The target was a membrane protein from Clostridium, possibly a single domain of it: MNQDEFLKILEKGLQGFSTDEKREILYDYEEHFCLGKENGKTTNEIIEELGNPLDIAKHYKSNRIAAINENPKNNYRENANSQNLNNNYIMI

The starting binder was a 125-residue nanobody: QVQLQESGGGTVQPGGSLKLSCSAAPEIVGSIGMMGWFRQAPGQEREFVAGILWDRGSTYYADSVKGRFTISRDNAMNAVYLQMNSVKAEDTAVYYCAASLPPRYTIRPEKYAYWGQGTQVTVSS

The predicted pose of the binder on its target:
Amino acid sequence: MNQDEFLKILEKGLQGFSTDEKREILYDYEEHFCLGKENGKTTNEIIEELGNPLDIAKHYKSNRIAAINENPKNNYRENANSQNLNNNYIMI
Amino acid sequence: QVQLQESGGGTVQPGGSLKLSCSAAPEIVGSIGMMGWFRQAPGQEREFVAGILWDRGSTYYADSVKGRFTISRDNAMNAVYLQMNSVKAEDTAVYYCAASLPPRYTIRPEKYAYWGQGTQVTVSS
């Protein structure tokens, strides 16, 4: 698995997230790959350290569900499809 | 509540060495993704210095400190250390210990959940 495949699988696992939410999450991992390569790591070493991208996506989905339940404003109609970004569900 | 506690800051001469320590409270140890150090000089934004992936032990360094600073972890003490060698005037800053929650393995300070109080490092004659 290469970097592009890792990020594609991660993005696919984030179904239900808005485009902006996905971009923020994917940017964090793109930045981590860049940092790892600057530190002399191979793409395979970085992927091994990060683990399965679907497990990562599950963590984000679990945190988002918890944040939605604790902040009802995120559930109003205009943002049912996750178009509304709110700092509470990104605070992790 | 103090969840990260720093120590070891102070004044050091150019070319000298200093060791910073940061301990994590037991209640957060099971929730650490990446732990390490940021620094902030006056008028500047916080910048990543060095970090360690908690579970894997892999280390990461900003280019500005590579070869001079070493981050390490003590699992028994739930602590990370920053050994600062060959320090320069540009290393003068407040150094912050920080920890992220899994799955956050980023260098962006706004993604970190836990922060220490900061310890001043001053490089001067």
């Amino acid at each position: 698995m290469n970097q592009d495949e890792f990020l594609k699988i991660l993005e696919k696992g984030l179904q239900g997230f808005s485009t902006d939410e996905k971009r923020e999450i994917l940017y964090d991992y793109e930045e981590h790959f860049c940092l790892g390569k600057e530190n002399g790591k191979t793409t395979n070493e970085i992927i091994e350290e990060l683990g399965n991208p679907l497990d990562i996506a599950k963590h984000y989905k679990s945190n988002r569900i918890a944040a939605i339940n604790e902040n009802p404003k995120n559930n109003y109609r205009e943002n049912a499809n996750s178009q509304n970004l709110n700092n509470n569900y990104i605070m992790i | 509540q103090v969840q990260l506690q720093e120590s070891g800051g102070g004044t050091v001469q150019p070319g000298g060495s200093l060791k910073l320590s940061c301990s994590a409270a037991p209640e957060i140890v099971g929730s650490i993704g990446m732990m390490g150090w940021f620094r902030q000089a006056p008028g500047q934004e916080r910048e990543f210095v060095a970090g360690i992936l908690w579970d894997r032990g892999s280390t990461y360094y900003a280019d500005s400190v590579k070869g001079r600073f070493t981050i390490s972890r003590d699992n028994a003490m739930n602590a990370v250390y920053l050994q600062m060698n060959s320090v320069k005037a540009e290393d003068t800053a407040v150094y912050y210990c920080a920890a992220s929650l899994p799955p956050r393995y980023t260098i962006r300070p706004e993604k970190y959940a836990y922060w220490g109080q900061g310890t001043q490092v001053t490089v001067s004659s």

The site was largely helical and strongly acidic, with target Glu24, Asp28, Glu31, Glu48 and Glu49 accompanying an aromatic and nonpolar patch formed by Tyr29, His32, Leu35 and Leu50. The nanobody engaged it mainly through CDR2 and CDR3. Residues are numbered sequentially along each chain, not by an antibody scheme, and every swap was in the binder. All structures and binding outcomes here were predicted, and none was measured.

## Round 1: P102R

P102R was predicted to bind better and became the parent. In CDR3, proline had only grazed target His59 and Asn63, whereas arginine rested against His59. Its longer reach may explain the gain.

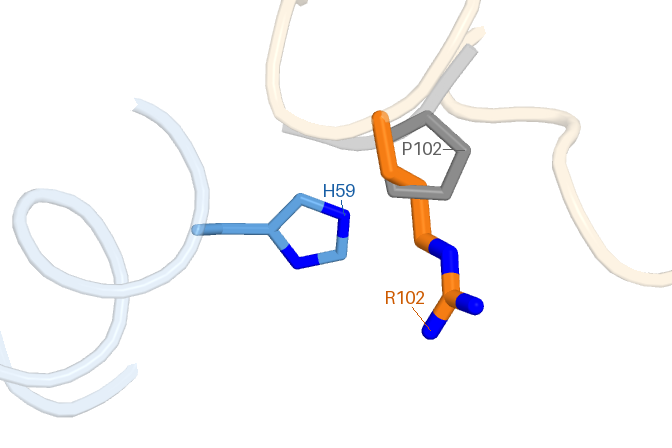
P102R beside target His59, with the old side chain gray, the new one orange and the target blue. In every panel, a dashed line is a polar contact in that particular model; the text follows the consensus of the predictions, so the two can differ.

## Round 2: P103L

The calculation disfavored P103L, and it was dropped. This CDR3 position lost its packing against target Ile56 but gained a backbone hydrogen bond to target Tyr60. The binder shifted, suggesting that leucine did not fit as the compact proline had.

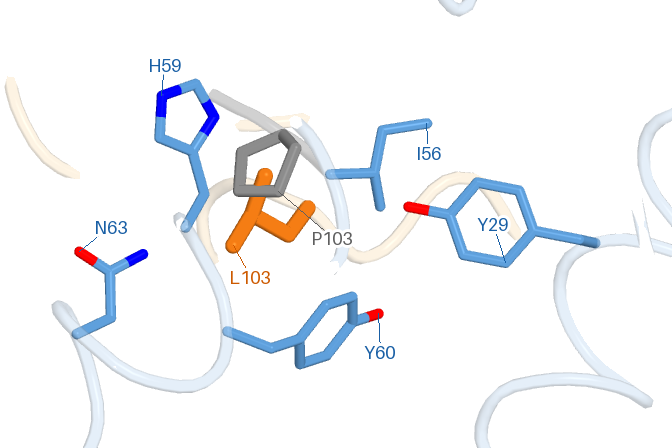
P103L with target Tyr29, Ile56, His59 and Tyr60.

## Round 3: S58T, P103L, A113H

Together, S58T, P103L and A113H made a far poorer predicted binder. Thr58 in CDR2 kept the hydrogen bond to target Glu49, Leu103 again bonded to target Tyr60 through its backbone, and binder position 113 still lacked a steady contact. Leu103 probably contributed, but the contacts did not explain the size of the loss.

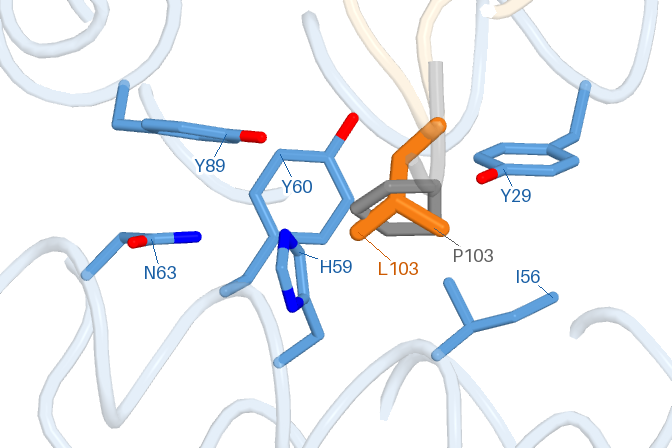
P103L with target Tyr29, Ile56, His59, Tyr60 and Tyr89.

## Round 4: L53R, R104E, Y105R

With L53R, R104E and Y105R, the nanobody was predicted to bind far worse. It could no longer be placed reliably on the target. Binder Leu53 and Tyr105 had both lain against target His32, so introducing charges there may have been costly, although the charge reversal at binder position 104 could also have mattered.

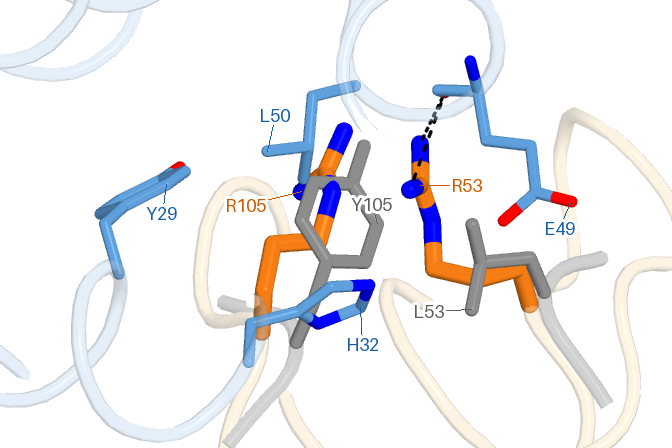
Y105R and L53R with target Tyr29, His32, Glu49 and Leu50.

## Round 5: L101D, R102P, Y105L

The CDR3 swaps L101D, R102P and Y105L were favored and carried forward, undoing round 1. Asp101 hydrogen-bonded to target His59, where leucine had made no steady contact, and Pro102 lay against target Tyr60. Leu105 retained the contacts with target His32, while binder Arg104 gained packing against target Asp28 and Tyr29. The smaller leucine may have made room for its neighbor, though no swap was isolated here.

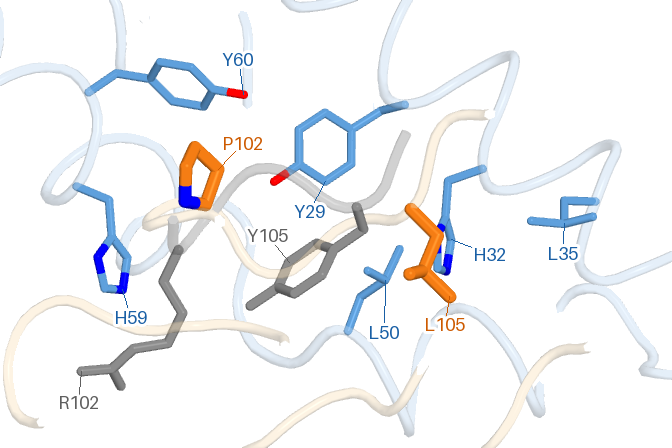
Y105L and R102P with target Tyr29, His32, His59 and Tyr60.

## Round 6: P103V

P103V was strongly disfavored by the calculation. Valine exchanged packing against target Ile56 for target Tyr60 and added a backbone hydrogen bond to target Tyr29. However, binder Asp101 lost target His59 and binder Leu53 lost target His32, which may have outweighed the local gains.

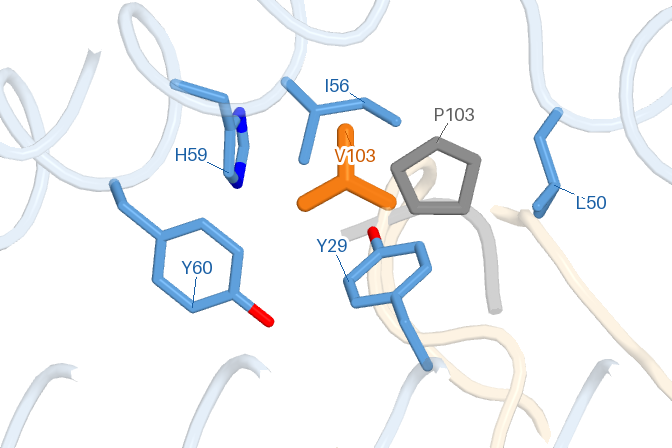
P103V with target Tyr29, Ile56, His59 and Tyr60.

## Round 7: R56K, P103K, I107L

Combining R56K, P103K and I107L gave a better predicted binder and a new parent. Lys56 kept the hydrogen bond to the backbone of target Glu48. Lys103 left proline's partners, target Ile56 and His59, to lie along Leu50 and bond to the Glu49 backbone. Leu107 turned a glancing contact with target Glu31 into packing and a backbone hydrogen bond. A long, positive side chain at binder position 103 plausibly suited this acidic region, but the gain belonged to the set.

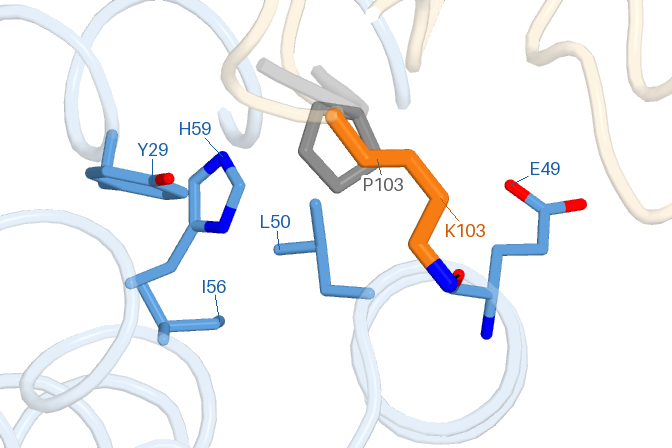
P103K with target Glu49, Leu50, Ile56 and His59.

## Round 8: L105Y

The reversion L105Y was predicted to bind far worse. Tyrosine reached target Leu50 but gave up Leu35 and the backbone hydrogen bond to His32, and the binder moved. The ring was probably too bulky for the loop as it now sat.

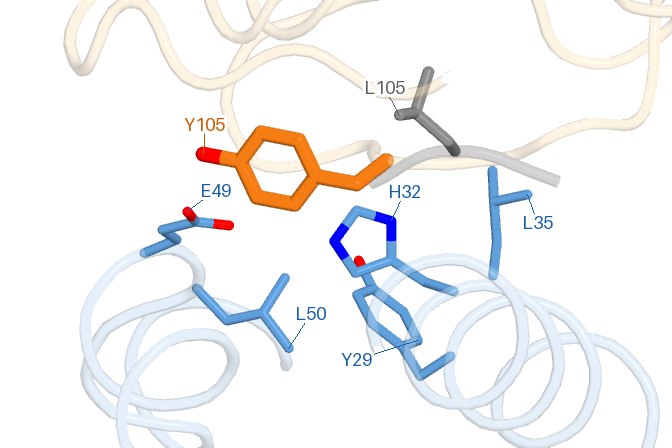
L105Y with target His32, Leu35 and Leu50.

## Round 9: Y112F

Y112F produced a much poorer predicted binder. This CDR3 tyrosine had only brushed target Met91, and phenylalanine made no lasting contact. The interface contacts did not explain so large a penalty for losing a hydroxyl.

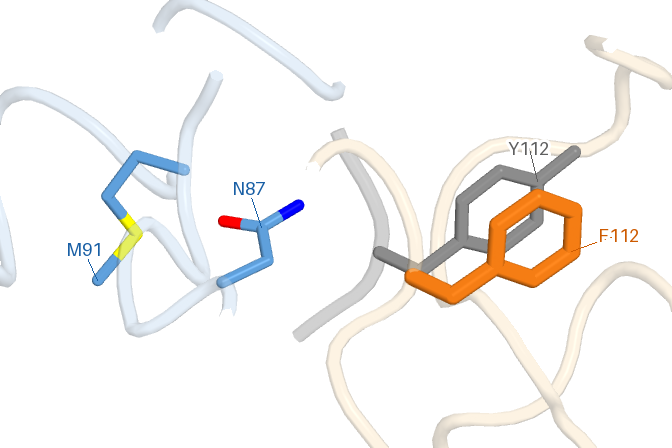
Y112F with target Asn87 and Met91.

## Round 10: D101G, P102V, L105E

The calculation strongly disfavored D101G, P102V and L105E together. Gly101 lost the hydrogen bonds to target His59 and Asn63, and Val102 met target Tyr89 in a shifted pose. Glu105 bonded to target Tyr29 but no longer packed against His32 and Leu35. A carboxylate was probably ill suited to that patch on an acidic surface.

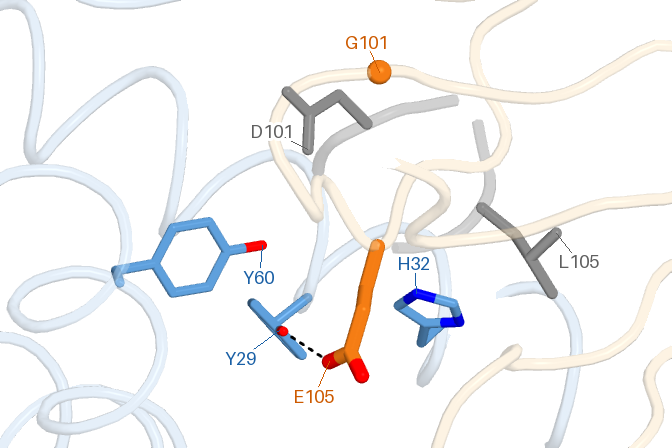
L105E and D101G with target Tyr29, His32 and Tyr60, the old binder overlaid on the new pose.

## Round 11: D55N, R104K, L105S

Predicted binding was far worse with D55N, R104K and L105S. Binder position 55 remained without a steady contact, and Lys104 preserved the salt bridge to target Asp28. Ser105 added a hydrogen bond to target His32 but lost the packing against it and Leu35, a plausible source of the decline.

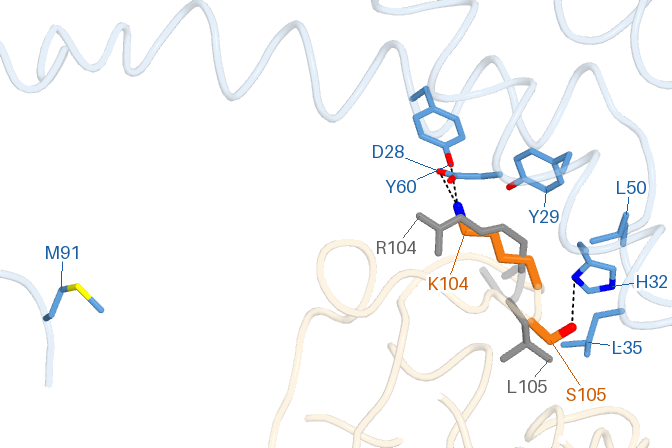
R104K and L105S with target Asp28, Tyr29, His32 and Leu35.

## Round 12: T106L

T106L was a poorer predicted binder than the parent. Leucine lay against target Asp28 and Glu31 but could not replace threonine's hydrogen bond to Glu31, and the pose changed. A small hydroxyl-bearing residue appeared to suit these carboxylates better.

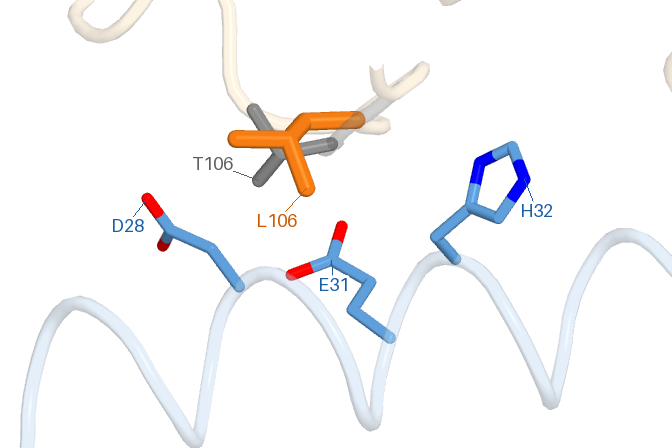
T106L with target Asp28, Glu31 and His32.

## Round 13: L53V, S58D, L107N

The set L53V, S58D and L107N was heavily disfavored in the calculation. Val53 no longer reached target His32, and Asn107 left target Glu31 for Leu35. Asp58 replaced a hydrogen bond to target Glu49 with a nearby like charge, so repulsion may have contributed as the binder shifted.

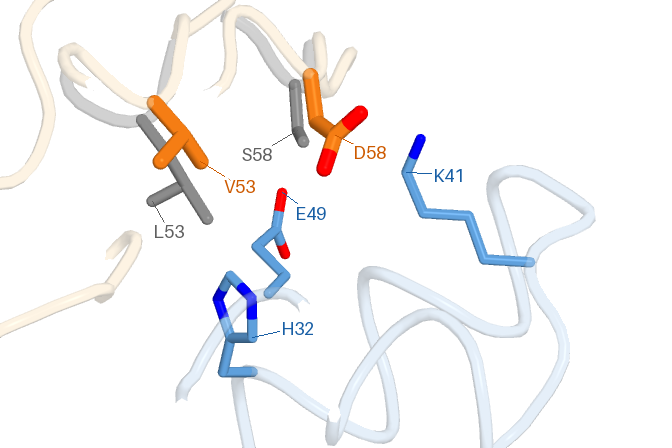
S58D and L53V with target His32, Lys41 and Glu49.

## Round 14: R104Y

R104Y was predicted to bind worse. Tyrosine kept the packing against target Asp28, Tyr29 and His32, but the salt bridge to Asp28 became a hydrogen bond, and neighboring CDR3 residues lost contacts. The positive charge therefore seemed useful.

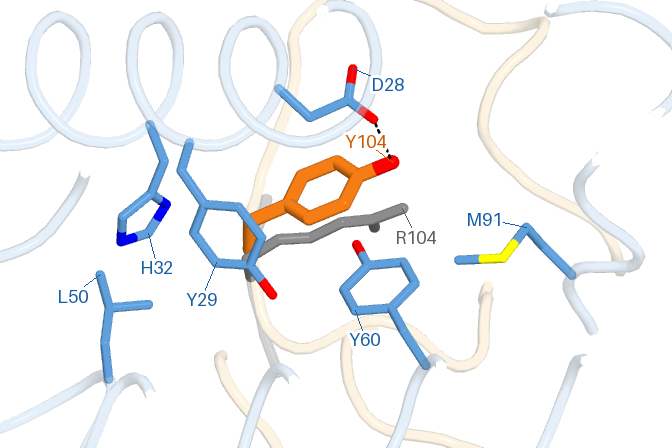
R104Y with target Asp28, Tyr29 and His32.

## Round 15: K56R, D101G, A113D

K56R, D101G and A113D left predicted binding about unchanged, and the parent was kept. Arg56 formed a salt bridge with target Glu48, Gly101 lost the bonds to target His59 and Asn63, and binder Asp113 made no steady contact. The effects may have cancelled, or each may have been small.

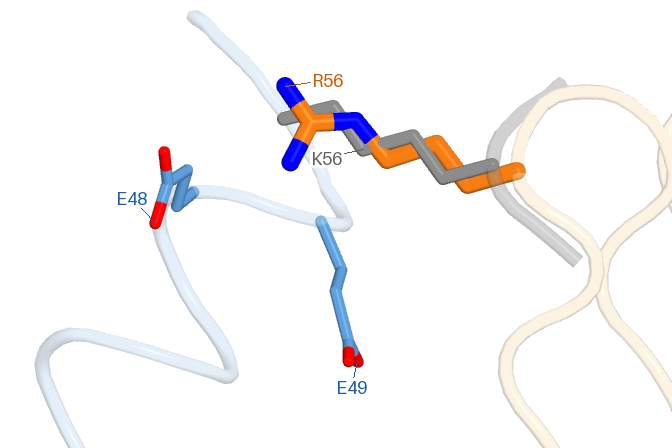
K56R with target Glu48 and Glu49.

## Round 16: D101Q, R104Y, R108D

A far poorer predicted binder resulted from D101Q, R104Y and R108D. Gln101 only skimmed target His59 and Asn63, Tyr104 again lacked the salt bridge to target Asp28, and Asp108 lost those to target Glu24 and Asp28. The binder shifted, probably in part because two positive anchors had gone.

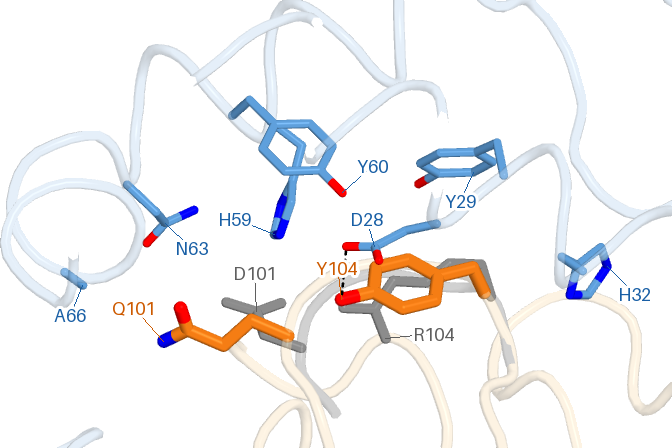
R104Y and D101Q with target Asp28, Tyr29, His32, His59 and Asn63.

## The final design

The round 7 design was the best overall and was predicted to bind far better than the start, with a confidently modelled interface. It carried R56K, L101D, P103K, Y105L and I107L: QVQLQESGGGTVQPGGSLKLSCSAAPEIVGSIGMMGWFRQAPGQEREFVAGILWDKGSTYYADSVKGRFTISRDNAMNAVYLQMNSVKAEDTAVYYCAASDPKRLTLRPEKYAYWGQGTQVTVSS

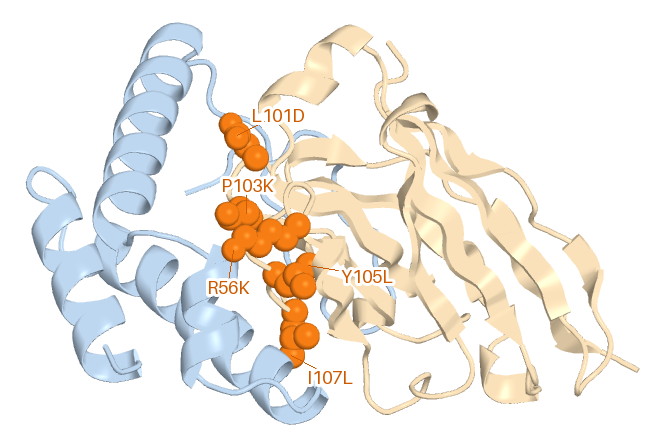
The final complex, with the target pale blue, the binder pale orange and side chains differing from the start as orange spheres.

The predictions favored a binder that met the target's acids with positive charges and hydrogen-bond donors. Binder Arg104, Arg108 and Lys111 formed salt bridges in the region of target Glu24 and Asp28, while the hydroxyls of binder Thr106 and Ser58 reached target Glu31 and Glu49, respectively. Binder Leu53, Tyr60 and Leu105 covered target His32. Single swaps supported leucine at binder position 105, arginine at 104, threonine at 106 and, for unclear reasons, tyrosine at 112. Binder Asp101, Lys103 and Leu107 were favored only within combinations, and either lysine or arginine appeared acceptable at 56.

The calculation disfavored leucine or valine in place of binder Pro103, and a return to tyrosine at 105 in the remodelled loop. Combinations that put a charged or small polar residue at 105, or an acid at 58 or 108, were also predicted to bind far worse.